# Fitting a nanobody to an aromatic, acidic surface

How can a binder cover exposed aromatic rings without paying too dearly for the charges around them? Burying a ring away from water is usually favorable, whereas burying a carboxylate without a partner is costly. Our target, an ASCH domain-containing protein from the Terrabacteria group, poses this problem at a site that mixes tryptophan, phenylalanine and tyrosine with acidic side chains.

The target sequence is: MIISERTAQFGWEDDDGRGMRIIRMIMDGSKTATCSPMFSYTEDELAEIYANKDQIVTVIDKDERPWCNIRMLDVFETPFGDPDPRLVSGEGAGEDAEKFRQDHRLEWKDWFEEQGYALTEQMMLVAEVFELVEVAE

The starting binder, a 117-residue nanobody, is: QVQLAESGGGLVQPGGSLRLSCSASGGSSIMGAMGWYRQAPGKQRELVASIINWLQVTTNYADSVKGRFTISRDNVEKRVYLEMNNLKPEDTAVYYCNAFRRRAEYWGQGTQVTVSS

All structures here are computed, and each effect on binding is a computational prediction, not an experimental measurement. Residues are numbered sequentially along each chain, not by an antibody scheme. Each mutant is built on, and compared with, the baseline, meaning the best design so far.

## The CDR3 and CDR2 loops

We begin with F100V/Y106F, which shrinks one CDR3 side chain and removes a hydroxyl from another. The starting design has no reliable modelled placement on the target, so neither original residue has known contacts. Our calculations indicate that the pair disfavors complex formation. The placement stays uncertain, leaving no structural explanation, and the baseline stands.

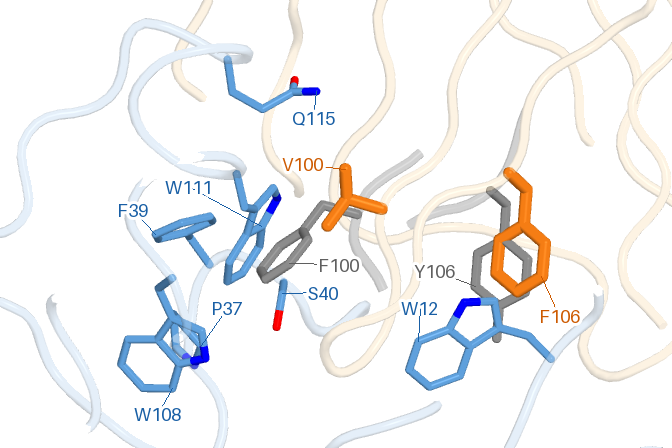
F100V/Y106F near the target's Trp12, Phe39 and Trp111, with old side chains gray, new ones orange and target residues blue. Here and below, any dashes link polar atoms that lie close in one sampled model; some don't hold up in repeat predictions, and the text doesn't count them.

I52T puts a polar side chain in place of a hydrophobic one in CDR2, again with no contacts to go on. According to the prediction, it makes the binder worse at holding the target. This mutant cannot be placed reliably either, and we keep Ile52.

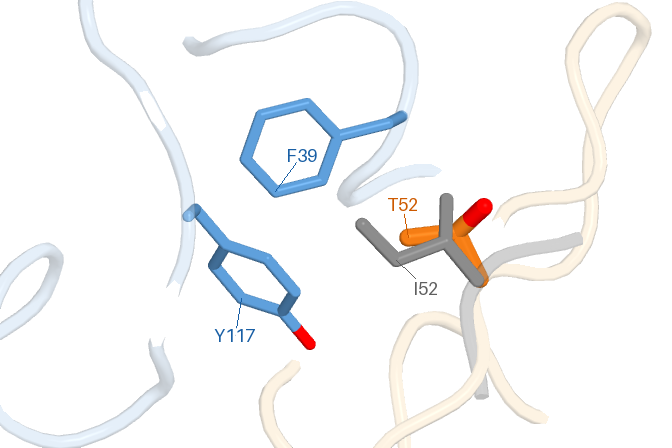
I52T with the target's Phe39 and Tyr117.

R103G removes a long, positive CDR3 side chain whose partners are likewise unknown. The modelled interface is plausibly more stable, and this mutant becomes the baseline. Contacts can now be read: Gly103 lies lightly against the target's Ser36, Pro37, Ser40 and Trp108. Losing the bulk, or gaining glycine's backbone freedom, may let the loop settle close to the surface.

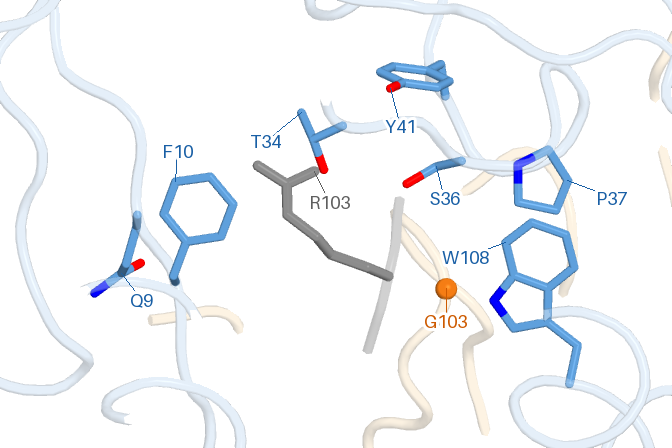
R103G with target residues including Ser36, Pro37 and Trp108.

## CDR1 and CDR2 beside the target's Phe39

G32A adds a methyl group in CDR1, where glycine only grazes the target's Phe39 and Tyr41. Our calculations indicate that it strongly favors complex formation, so it is carried forward. Ala32 grazes the same residues and also Thr42, while the binder's Ser29 loses its packing on the target's Thr42, and the binder's Ala33 comes off Trp111. These contacts hardly explain so large a gain; perhaps alanine restricts the loop to a useful shape.

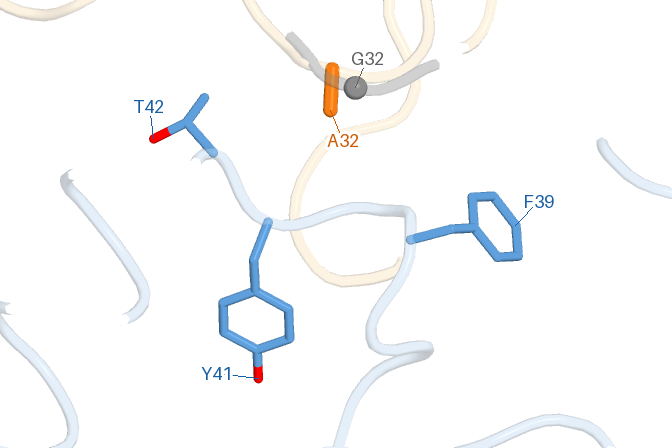
G32A with the target's Phe39, Tyr41 and Thr42.

A33V/W54F enlarges CDR1's Ala33, which rests on the target's Phe39, and shrinks CDR2's Trp54, which rests on Met38 and Phe39. The binder is predicted to be better at holding the target, and both mutations join the baseline. Phe54 keeps the same partners, while Val33 reaches both Phe39 and Trp111, a suitable setting for a branched hydrocarbon.

Elsewhere, the binder's Ala32 now packs against the target's Thr42 and the binder's Asn60 hydrogen-bonds to Gln115, although Ile52 leaves the target's Tyr117 and Phe100 leaves its Phe112. This mutant alone cannot divide the credit between the mutations.

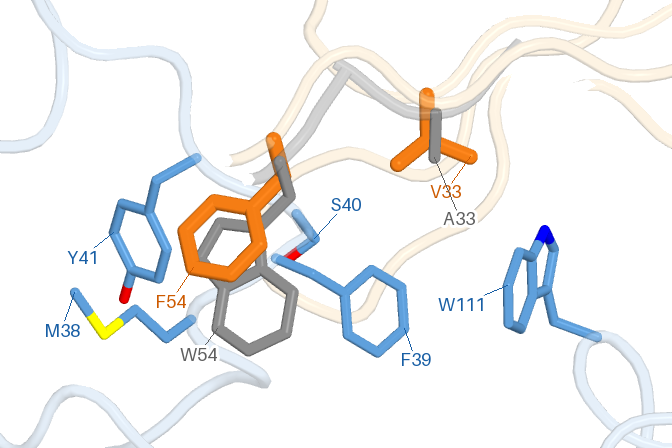
A33V/W54F with target residues including Met38, Phe39 and Trp111.

## CDR3 along the target's Trp111 helix

E105D shortens a CDR3 glutamate that lies against the target's Trp111, close to the like charges of Asp110 and Glu114. The modelled interface is plausibly less stable, and we keep Glu105. Aspartate is no longer close to those acids, but it only brushes the target's Trp12 and Trp111, and the binder's Phe100 loses its packing on Pro37. The packing supplied by glutamate's extra methylene seems to outweigh the repulsion.

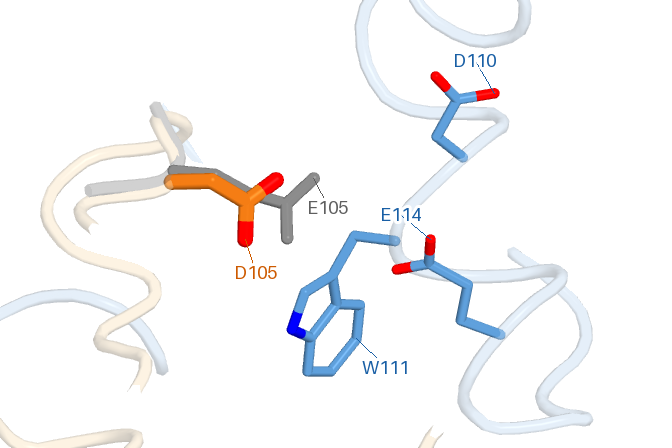
E105D with the target's Asp110, Trp111 and Glu114.

F100I replaces a ring nestled among the target's Pro37, Phe39, Ser40, Trp108 and Trp111. Our calculations indicate that it strongly disfavors complex formation, so Phe100 stays. The mutant has no dependable placement. Hydrophobicity alone is probably insufficient here: a flat ring can meet proline and aromatic surfaces in ways that isoleucine cannot.

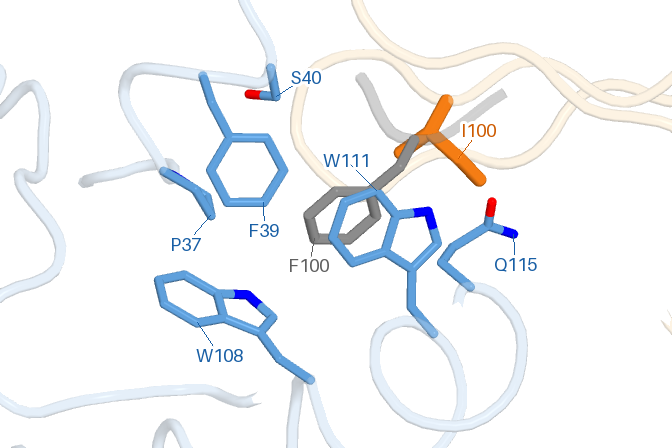
F100I with target residues including Pro37, Phe39, Trp108 and Trp111.

## The flanks formed by CDR2 and CDR1

V57E introduces a charge at a CDR2 position with no persistent target contact. According to the prediction, it makes the binder no better or worse at holding the target, and the baseline is unchanged. Glutamate finds no lasting partner either, presumably because it faces solvent.

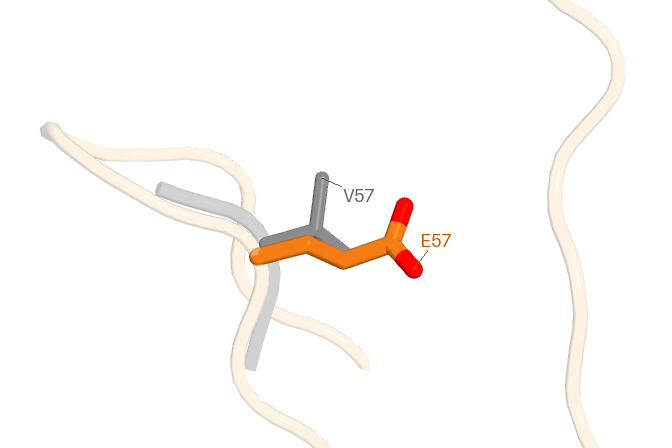
V57E, with no target residue near enough to draw.

F54W restores the original tryptophan where phenylalanine lies on the target's Met38 and Phe39. The modelled interface is plausibly as stable as before, so we retain Phe54. Tryptophan covers the same residues, and the binder's Ile52 regains the target's Tyr117. Since either ring serves, the earlier gain from A33V/W54F most likely belongs to Val33.

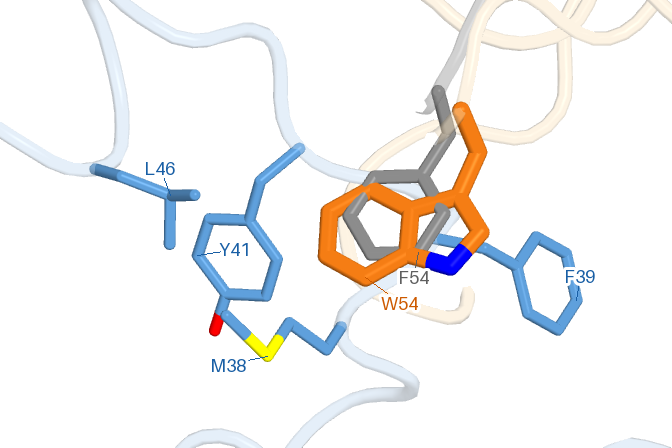
F54W with the target's Met38, Phe39, Tyr41 and Leu46.

A32V enlarges the CDR1 alanine that sits against the target's Thr42. Our calculations indicate that it strongly disfavors complex formation, and Ala32 remains. Valine still meets Thr42, and the binder's Ile52 gains Tyr117, but its Asn60 loses the hydrogen bond to Gln115 and its Glu105 moves away from Asp110. Such scattered changes suggest that the branched side chain shifts the whole binder. Alanine appears to be the best fit, with glycine too small and valine too large.

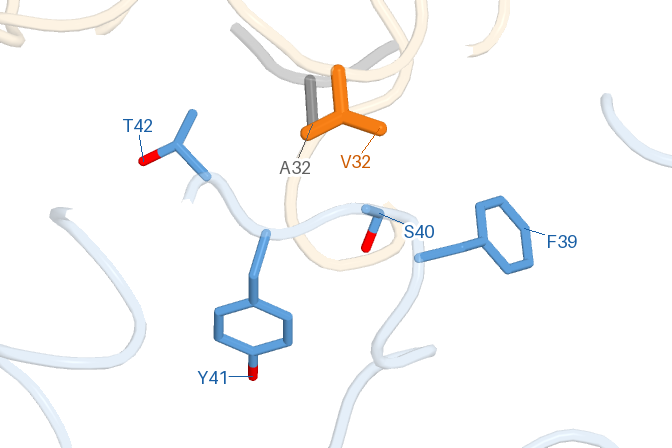
A32V with the target's Phe39, Ser40, Tyr41 and Thr42.

## Polar and nonpolar contacts across the site

S50I/R101I makes two polar residues hydrophobic. CDR2's Ser50 hydrogen-bonds to the target's Gln115, while CDR3's Arg101 packs against Glu45 and forms a salt bridge with it. The binder is predicted to be much worse at holding the target, and neither mutation is kept. No trustworthy placement survives. Isoleucine can supply neither polar interaction, though we cannot tell which loss matters more.

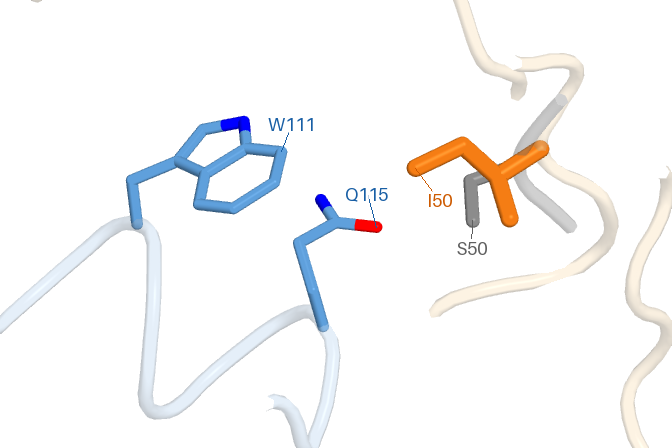
S50I with the target's Trp111 and Gln115.

I52V/F100L trims Ile52, which rests on the target's Trp111, and replaces the Phe100 ring in its largely aromatic pocket. The modelled interface is plausibly far less stable, so the baseline stands. The placement again becomes uncertain. This agrees with a need for a ring at position 100, but the valine may also contribute.

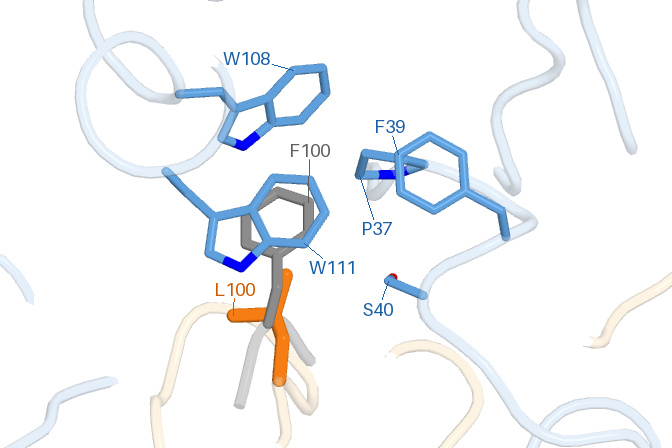
F100L with the target's Pro37, Phe39, Ser40, Trp108 and Trp111.

I30V/E105D shortens CDR1's Ile30, which just reaches the target's Thr42, together with the glutamate lying on Trp111. Our calculations indicate that the pair strongly disfavors complex formation, and both mutations are dropped. Val30 still grazes Thr42, and Asp105 again only brushes Trp12 and Trp111. The binder's Asn60, Phe100 and Arg102 lose their respective contacts with the target's Gln115, Pro37 and Ile49. The penalty exceeds that of E105D alone, so Ile30 may help support the loop.

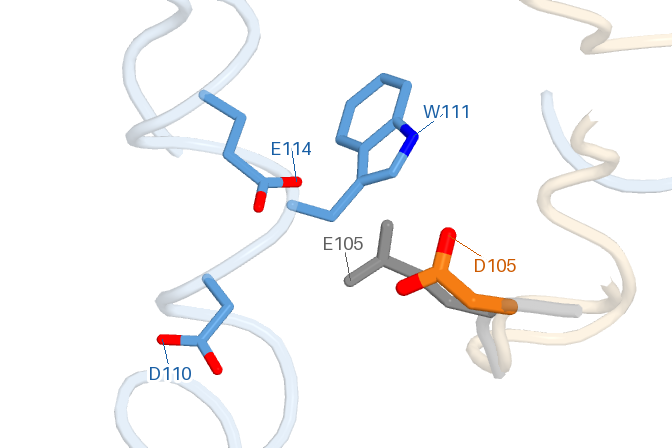
E105D with the target's Asp110, Trp111 and Glu114.

N98F puts a ring at the base of CDR3, where asparagine makes only glancing contact with the target's Trp111. According to the prediction, it makes the binder much worse at holding the target, so we keep Asn98. The model gives no reliable placement. There may simply be no room for phenylalanine, even with a tryptophan nearby.

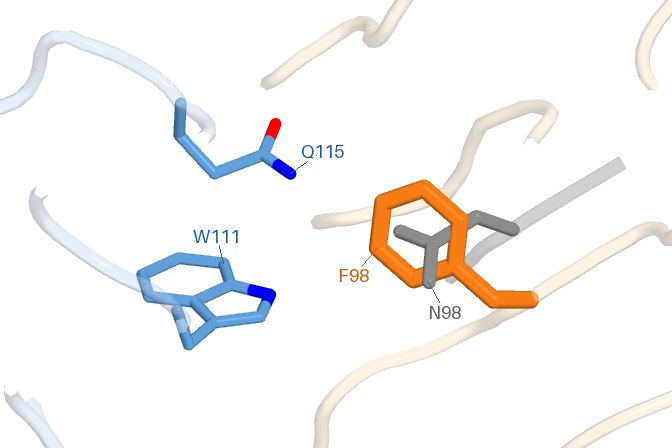
N98F with the target's Trp111 and Gln115.

## CDR1 near the target's Thr42

M31P/V57E changes a CDR1 methionine that skims the target's Thr42 and the CDR2 valine that has no steady partner. The modelled interface is plausibly more stable, and both mutations enter the baseline. Pro31 still only skims Thr42 and Glu57 remains unpartnered, but the binder's framework Leu47 now packs against the target's Glu114. Because V57E alone is neutral, proline is the likelier cause, perhaps by stiffening CDR1.

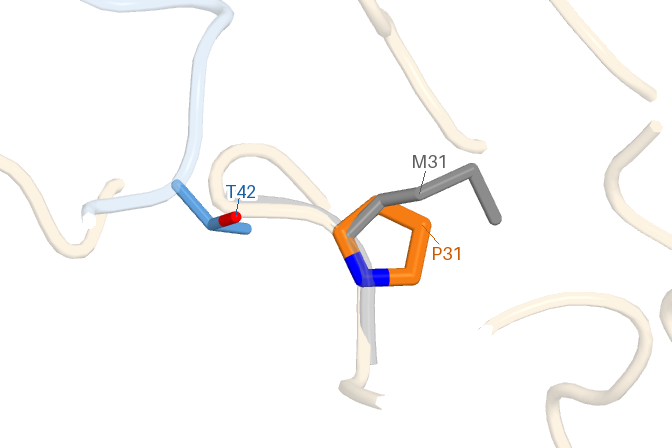
M31P with the target's Thr42.

## What the target asks of a binder

That mutant is the best design overall. It carries M31P/G32A/A33V/W54F/V57E/R103G, has a confidently modelled interface, and is predicted to bind far better than the starting nanobody.

Its sequence is: QVQLAESGGGLVQPGGSLRLSCSASGGSSIPAVMGWYRQAPGKQRELVASIINFLQETTNYADSVKGRFTISRDNVEKRVYLEMNNLKPEDTAVYYCNAFRRGAEYWGQGTQVTVSS

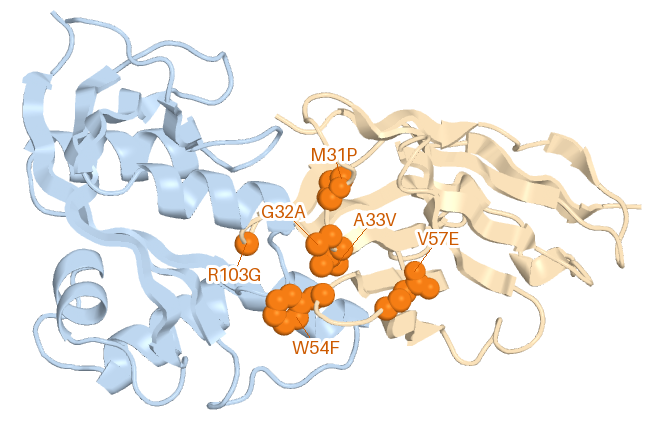
The final complex, with the target pale blue, the binder pale orange and side chains that differ from the start as orange spheres.

The predictions favor a hydrophobic center over the target's Phe39 and Trp111. The binder's Phe100 and Val33 touch both, Ile52 and the stem of Glu105 cover Trp111, and either tested ring at position 54 covers Met38 and Phe39.

Around this center, the model pairs polar groups. The binder's Arg101 and Arg102 form salt bridges with the target's Glu45 and Glu128, respectively, and the binder's Tyr37, Ser50 and Asn60 all hydrogen-bond to the target's Gln115. Of these, only Ser50 and Arg101 are tested, and only together.

Where the loops approach closely, the predictions favor compact residues: glycine at 103, whose backbone hydrogen-bonds to the target's Ser40, alanine at 32, and probably proline at 31. They argue against extra bulk at 32 or 98, an aliphatic replacement at 100, a shorter acid at 105, and trading the polar pair at 50 and 101 for hydrocarbon.